# Side-chain edits to a minibinder against NarL

The starting design was a 66-residue minibinder that placed a helix and a pair of strands against NarL, a transcriptional regulator from Enterobacterales. Each effect described here was judged from a predicted complex, so structures and outcomes alike were computed, not measured.

Target sequence: MGIQGVKLAEELDPDLILLDLNMPGMNGFETLDQLRLRSLSGRIVVFSVSNYSDDLITALKRGADGYLLKDMEPEELLAALKQAAAGKMVVSPTLTPILAQSLREDRSEGERDIDQLTPRERDILKLIAQGLSNKMIARKLDITESTVKVHVKHLLKKMKLKSRVEVAVWVHQQRVD

Starting design: MSEDEAWELIVQLLLISSSGGDSEESEEEFERLTEQLEEYAEENPEFEKVVVQRLNGELLIIIHVP

A model of the two together, with the target as the first chain:
Amino acid sequence: MGIQGVKLAEELDPDLILLDLNMPGMNGFETLDQLRLRSLSGRIVVFSVSNYSDDLITALKRGADGYLLKDMEPEELLAALKQAAAGKMVVSPTLTPILAQSLREDRSEGERDIDQLTPRERDILKLIAQGLSNKMIARKLDITESTVKVHVKHLLKKMKLKSRVEVAVWVHQQRVD
Amino acid sequence: MSEDEAWELIVQLLLISSSGGDSEESEEEFERLTEQLEEYAEENPEFEKVVVQRLNGELLIIIHVP
Repeated sequence: MGIQGVKLAEELDPDLILLDLNMPGMNGFETLDQLRLRSLSGRIVVFSVSNYSDDLITALKRGADGYLLKDMEPEELLAALKQAAAGKMVVSPTLTPILAQSLREDRSEGERDIDQLTPRERDILKLIAQGLSNKMIARKLDITESTVKVHVKHLLKKMKLKSRVEVAVWVHQQRVD
Repeated sequence: MSEDEAWELIVQLLLISSSGGDSEESEEEFERLTEQLEEYAEENPEFEKVVVQRLNGELLIIIHVP
């Protein structure tokens, strides 16, 4: 099991975690679940052999911020990895509406209220929705990255959202009214 | 080693991991590339930290991006 890696990830609170799902059963998804039980502010991108929409949607629902596919050409994978590291979304446009619907049907949906957040947390929520990394948010708000990470962890907990991509999708739903 | 070459090493590690590590040669190559990447990260403070860890056949790479 990945408890030692999960503990290390919590201690480091990294910008990006790449999780390669070796598909002997559901062990990689268990690692993803364990990571999301921790207080993390960065992104988790899974590396998967499957491009079946059900598997990719399952990863996103369990808290992945995106995915990389193992059948990509090496140059394509490199470009996608660099985009992920820069904070850009690595989720197919066809899957984001499905994640949006999943969030609308979520048991927690009626409990999500932006007024639960402090003014600083609301600022940061909006910047996450624009795809900014913790480092870029820190620069834009003229605060430390360490402070941004604390705010991100708090807002995710208050909003009952698992990932930065869920934040982006949820915020977009609110604007489309 | 340049930052671009470090990203290319990460890609190589992902591809070796996805092929299942079926041979001693594949496992030796994985370990060699992991050591190179970790040495690079220690020597290059702007490429902060890369930790490569296997978890029951899973690969976990932890990155702090500059």

The binder's second strand paired with the target, with L59, I61 and I63 forming backbone hydrogen bonds to target D20, L18, L16 and D15. On the binder's first helix, W7, I10, V11 and L15 covered a patch formed by target L77, L78, L81, K82 and A85. Polar contacts included hydrogen bonds from binder S17 to target D20 and from binder E58 to target T31.

Each round edited the working design, meaning the best binder so far, and was compared with it.

## Round 1: I10F+P66H

The I10F+P66H edits compromised predicted affinity for the target. Binder I10 had rested against target L81, whereas F10 found no stable partner, suggesting that the ring fitted poorly there. At the binder's terminus, H66 gained a backbone hydrogen bond to target K135. Neither edit was kept.

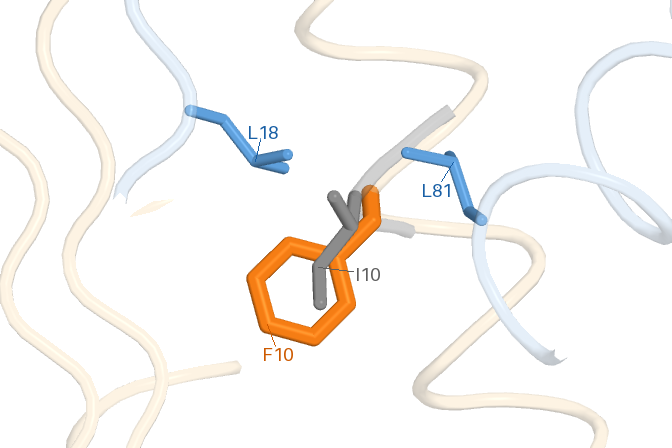
Binder I10F beside target L18 and L81, with the old side chain gray, the new one orange and target residues blue. Dashes in these pictures mark polar contacts in a single prediction; the description keeps to bonds found in a majority of the models.

## Round 2: S18L+I61Y+P66Q

According to the prediction, S18L+I61Y+P66Q bound worse than the working design. Binder L18 still touched target K70, Y61 stayed paired with target L18, and Q66 gained a hydrogen bond to target K135. However, binder E8, V11 and S17 lost contacts, so the added bulk may have disturbed how the helix sat. The edits were dropped.

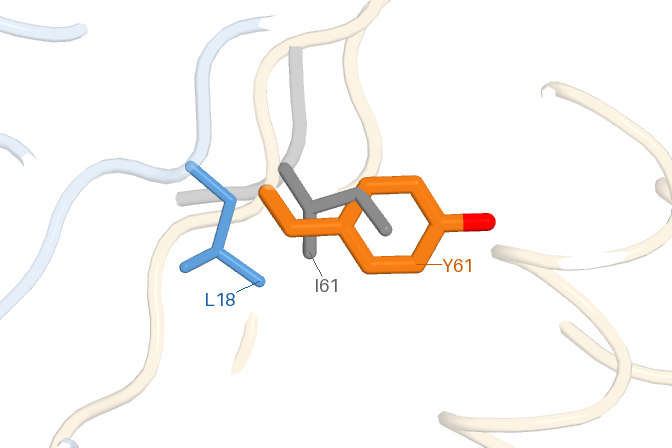
Binder I61Y beside target L18.

## Round 3: E58Q+I62V

Relative to the working design, E58Q+I62V was predicted to bind about the same. Binder Q58 kept the hydrogen bond to target T31 but lost that to the target G28 backbone, which therefore seemed dispensable. Valine at binder position 62 traded target L8 and A9 for L12 while retaining P14. The starting design remained in place.

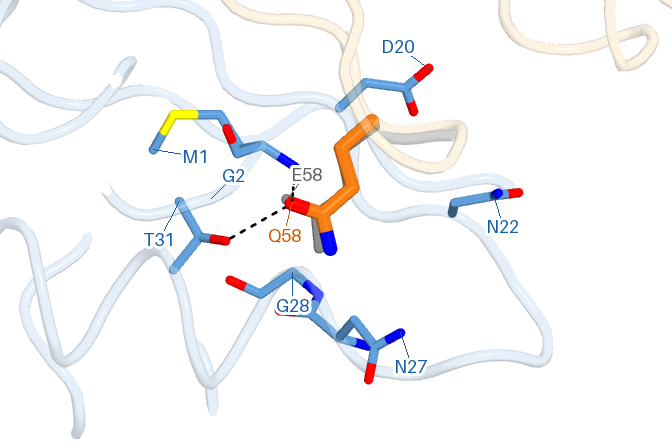
Binder E58Q near target G28 and T31.

## Round 4: H64N+V65F

Modelling H64N+V65F suggested better binding to the target. The hydrogen bond from binder position 64 moved from the backbone of target L12 to that of D15. Binder F65 retained valine's backbone bonds to target D15 and K135 and its contact with target D15 and A85. The ring may have filled this site more fully, although the edits were not tested separately. Both entered the working design.

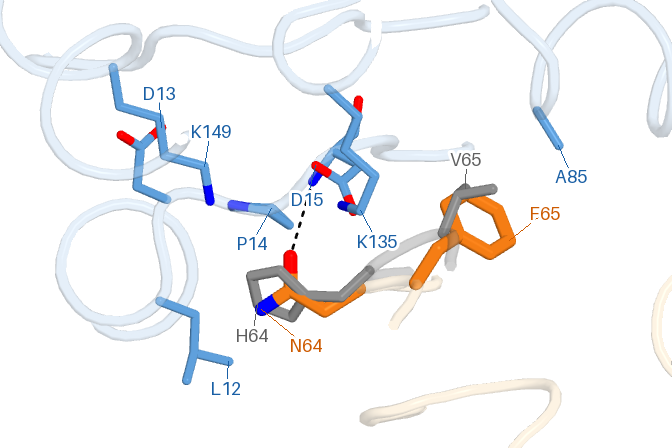
Binder H64N+V65F among target L12, P14, D15, A85 and K135.

## Round 5: E8R+L55E

Carrying E8R+L55E, the binder was expected to attach more firmly. Binder E8 had only grazed target L78, whereas R8 lay against it and formed a salt bridge with target E75. Binder E55 replaced leucine's nonpolar contact with target G2 with a hydrogen bond to its backbone. Either new polar pairing could have contributed, and both edits were kept.

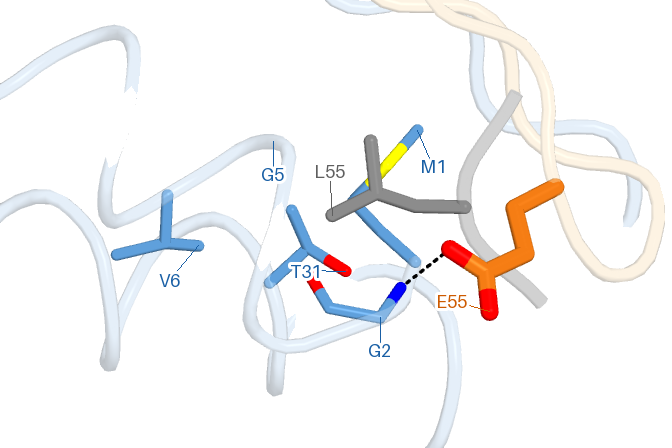
Binder L55E near target M1, G2 and G5.

## Round 6: S18A+I62L

The predicted effect of S18A+I62L on binding was neutral. Binder A18 touched target K70 as serine had. Binder L62 kept isoleucine's partners and also reached target I17, but binder L60 lost that same contact, suggesting that packing had merely been redistributed. The edits were not adopted.

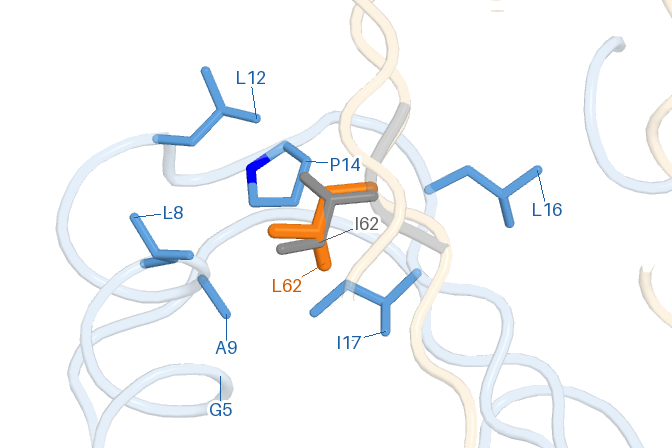
Binder I62L among target L8, A9, L12, P14 and I17.

## Round 7: S18I+G57I+F65M

The S18I+G57I+F65M edits severely compromised predicted affinity, and the binder shifted on the target. Binder I57 lost glycine's backbone hydrogen bond to target N22, while M65 held none of phenylalanine's contacts with target D15, A85 and K135. Binder I18 additionally reached target F47, but loosening at both ends of the pairing strand probably outweighed this. All were discarded.

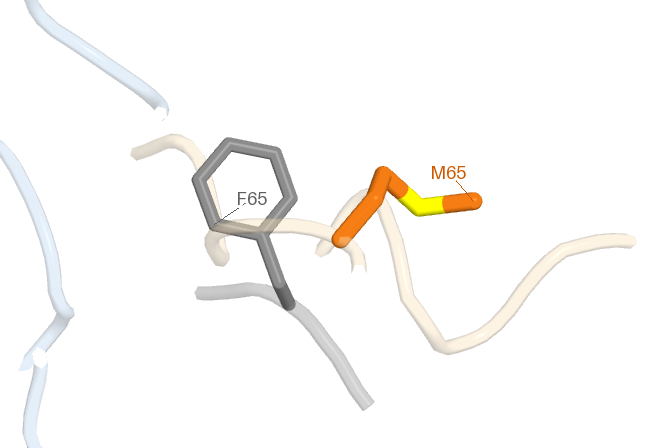
Binder F65M, with the old binder laid onto the new pose and no target residue close enough to be drawn.

## Round 8: L59M+I61L

According to the prediction, L59M+I61L bound less well than the working design. Both positions kept their backbone bonds to target D20 and L18, and M59 added packing against target D20. Elsewhere, binder E48 gained a salt bridge to target K135 and binder V51 lost touch with target L8. These changes did not clearly explain the decline, and the edits were dropped.

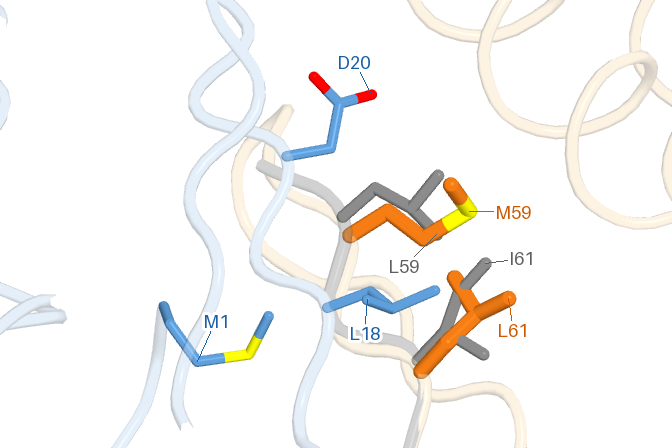
Binder L59M+I61L beside target M1, L18 and D20.

## Round 9: W7R+L60E

Relative to the working design, W7R+L60E was predicted to bind far worse. The variant could not be placed reliably, so its contacts were unknown. Binder W7 had covered target L78, L81, K82 and A85, and binder L60 had met target G5, I17 and L19. Burying charge at either largely nonpolar site would plausibly be costly. Neither edit was retained.

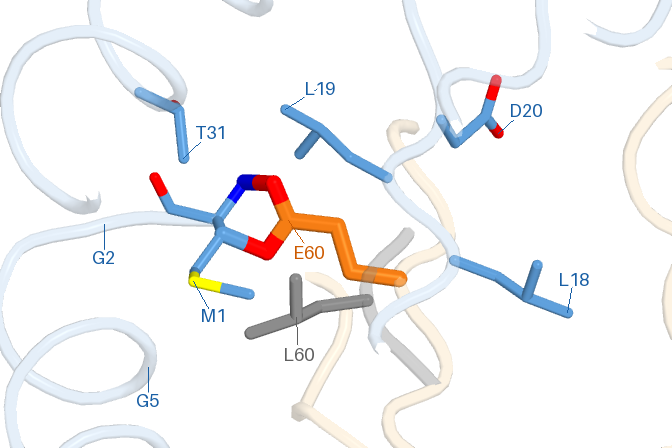
Binder L60E with target G5, L18, L19 and D20.

## Round 10: E55Y+E58L

Modelling E55Y+E58L suggested poorer binding. The binder's glutamates had formed hydrogen bonds to target T31 and the backbone of target M1 and G2. In their place, Y55 leaned on target M1 and G2, and L58 on target G28, without those bonds. Packing appeared to be an inadequate substitute for polar contacts here, and the glutamates stayed.

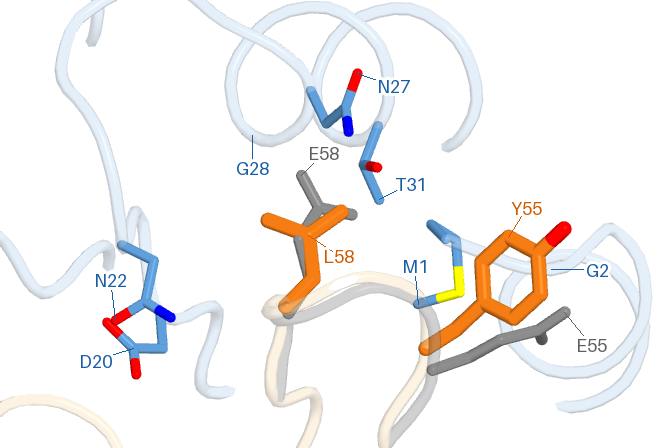
Binder E55Y+E58L near target M1, G2, G28 and T31.

## Round 11: L15F+S18K

With L15F+S18K, the binder was expected to attach about as firmly as before. Binder F15 settled against target P74 and L77, which leucine had only brushed, and K18 added a hydrogen bond to the target K70 backbone. Why the extra contacts brought no gain was unclear. The working design was unchanged.

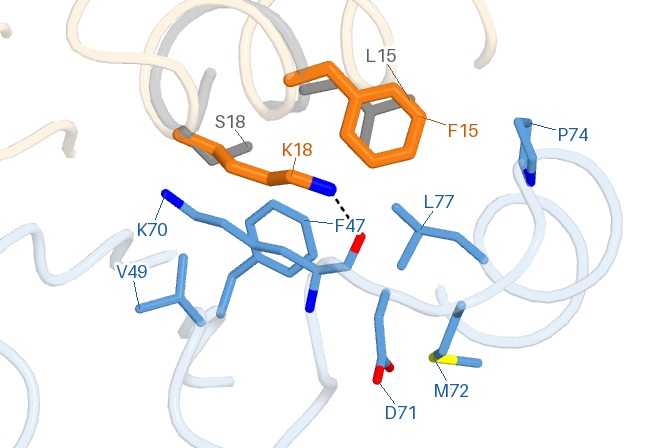
Binder L15F+S18K beside target K70, P74 and L77.

## Round 12: L14Y+G57Y+L59N

For L14Y+G57Y+L59N, the binding prediction was strongly unfavorable. Binder Y14 kept target F47 and added K70, while N59 stayed paired with target D20 and reached M23. Binder Y57 lost the backbone bond to target N22, and binder K49, E58 and L60 also lost contacts. Together with round 7, this hinted that the loop needed glycine's flexibility, though neither round isolated position 57. The edits were discarded.

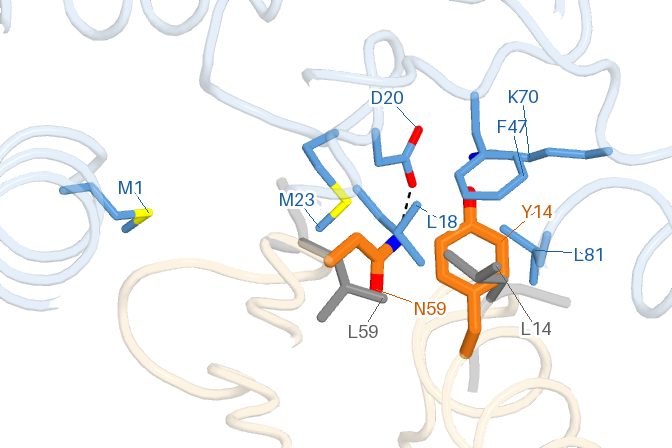
Binder L14Y+L59N with target D20, M23, F47 and K70.

## Round 13: E3F+I10L+E58G

The E3F+I10L+E58G edits lowered predicted affinity. Binder positions 3 and 10 gave up contacts that were already marginal. Removing the binder E58 side chain eliminated its hydrogen bonds to target M1 and T31, and binder E55 lost its bond to target G2. As in round 10, the missing polar contacts offered a plausible explanation. No edit was kept.

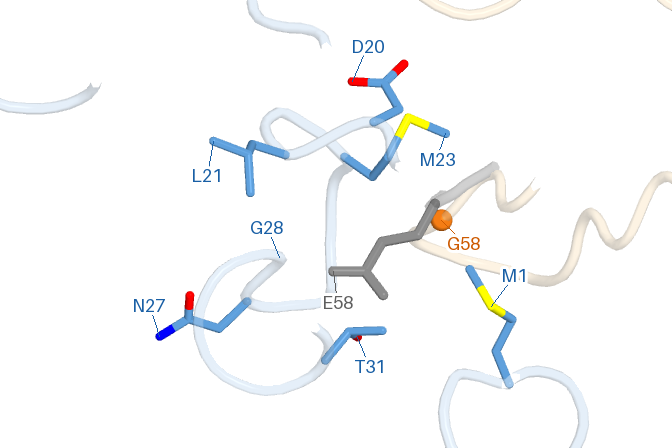
Binder E58G near target M1, M23, G28 and T31.

## Round 14: L15F+F65S

According to the prediction, L15F+F65S bound far worse than the working design. Binder F15 touched target L77. Binder S65 preserved the backbone bonds and added a hydrogen bond to target D15, but lost the ring's packing against target D15 and A85. Because L15F had been tolerated in round 11, lost bulk at position 65 seemed the likelier cause, though it was not tested alone. Both edits were dropped.

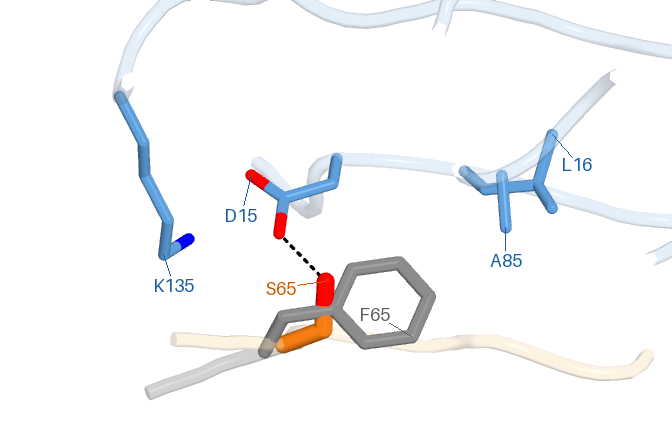
Binder F65S among target D15, L16, A85 and K135.

## Round 15: L15Y+S17N+N44V

Relative to the working design, L15Y+S17N+N44V was predicted to bind better. Binder Y15 turned leucine's glancing contacts with target P74 and L77 into steady ones and formed a hydrogen bond to the target M72 backbone. Binder N17 kept serine's bond to target D20, and position 44 had no stable target partner before or after. Tyrosine's hydroxyl may have supplied what phenylalanine lacked in round 11, but its contribution was not isolated. All three edits were carried forward.

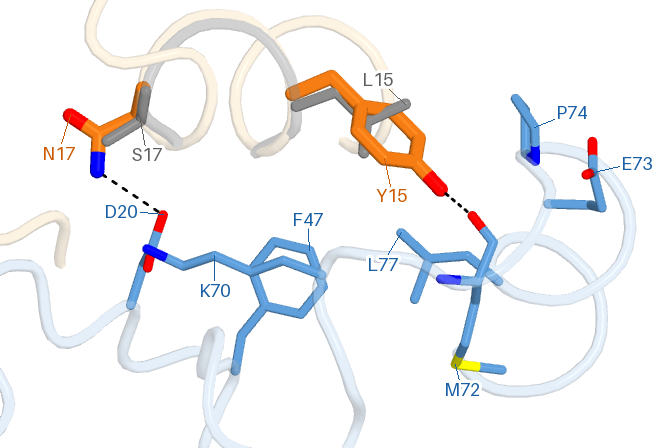
Binder L15Y+S17N beside target D20, M72, P74 and L77.

## Round 16: V11I+L60I+I62W

Modelling V11I+L60I+I62W suggested essentially unchanged binding. Binder I11 added contact with target L81, and W62 extended to target V6, I17 and L35. In contrast, binder I60 only skimmed target G5, I17 and L19, where leucine had been seated, and binder E55 lost its bond to target G2. Gains and losses may have cancelled, and the edits were not adopted.

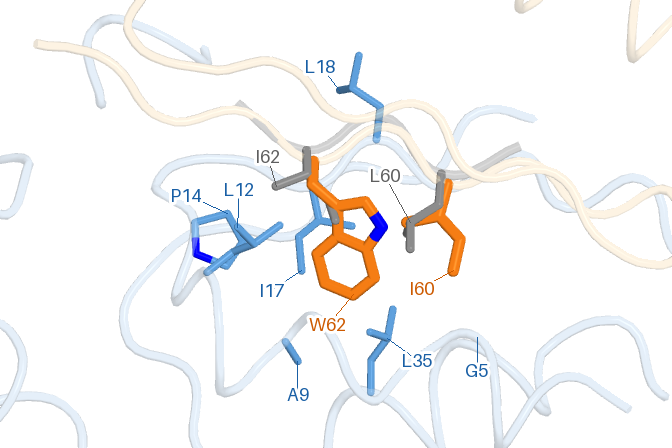
Binder L60I+I62W among target G5, A9, L12, P14, I17 and L35.

## Round 17: G21D+V51T+P66A

Carrying G21D+V51T+P66A, the binder was expected to attach more firmly. Like the residues they replaced, binder D21 had no lasting target contact, T51 grazed target L8 and L12, and A66 grazed target K135. Binder I62 lost contact with target L8, and binder N64 lost its bond to target D15. The contacts did not explain the improvement. The edits were kept.

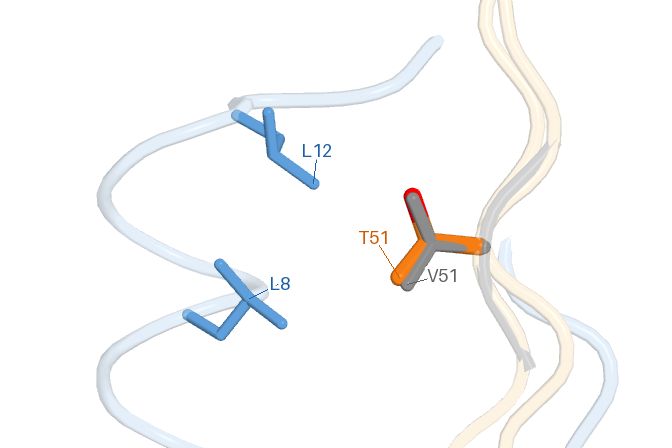
Binder V51T beside target L8 and L12.

## The final design and what the predictions favor

The best design overall came from round 17 and carried E8R+L15Y+S17N+G21D+N44V+V51T+L55E+H64N+V65F+P66A. It was predicted to bind far better than the starting design, with a confidently modelled interface.

Final design: MSEDEAWRLIVQLLYINSSGDDSEESEEEFERLTEQLEEYAEEVPEFEKVTVQRENGELLIIINFA

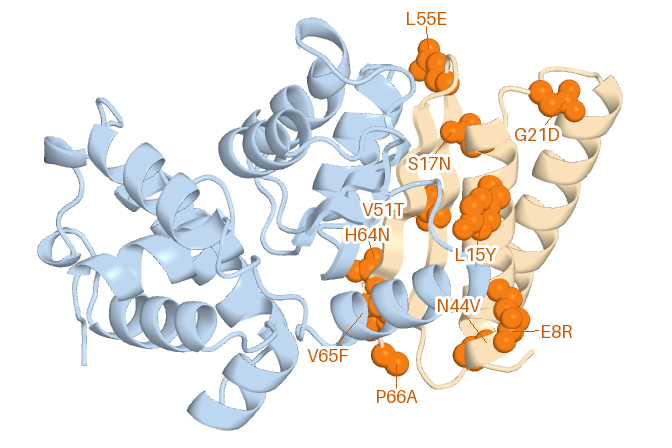
The final complex, with the target pale blue, the binder pale orange and side chains that differ from the start as orange spheres.

The predictions favored a binder that paired its backbone with the target strand through positions 59, 61 and 63, supported by nonpolar side chains. Binder L60 and I62 faced the target's N-terminal region, while W7, V11 and L14 covered the surface around target L77, L78, L81 and F47. Binder position 65 fared best with an aromatic ring near target A85. Position 62 accepted hydrophobic residues from valine to tryptophan, and position 18 tolerated alanine or lysine.

Around this core, the favored designs had polar groups with specific partners. These were arginine at binder position 8 for target E75, tyrosine at 15 for the target M72 backbone, and hydrogen-bonding side chains at 17, 55 and 58 for target D20, G2 and T31, respectively.

Because edits came in groups, the cautions about individual positions remain inferences. The predictions weighed most heavily against variants that put charge at binder positions 7 and 60, replaced G57 with a bulky residue, or exchanged F65 for serine or methionine. They also disfavored variants that altered binder I10, L59 or I61, or removed the hydrogen-bonding side chain at position 58.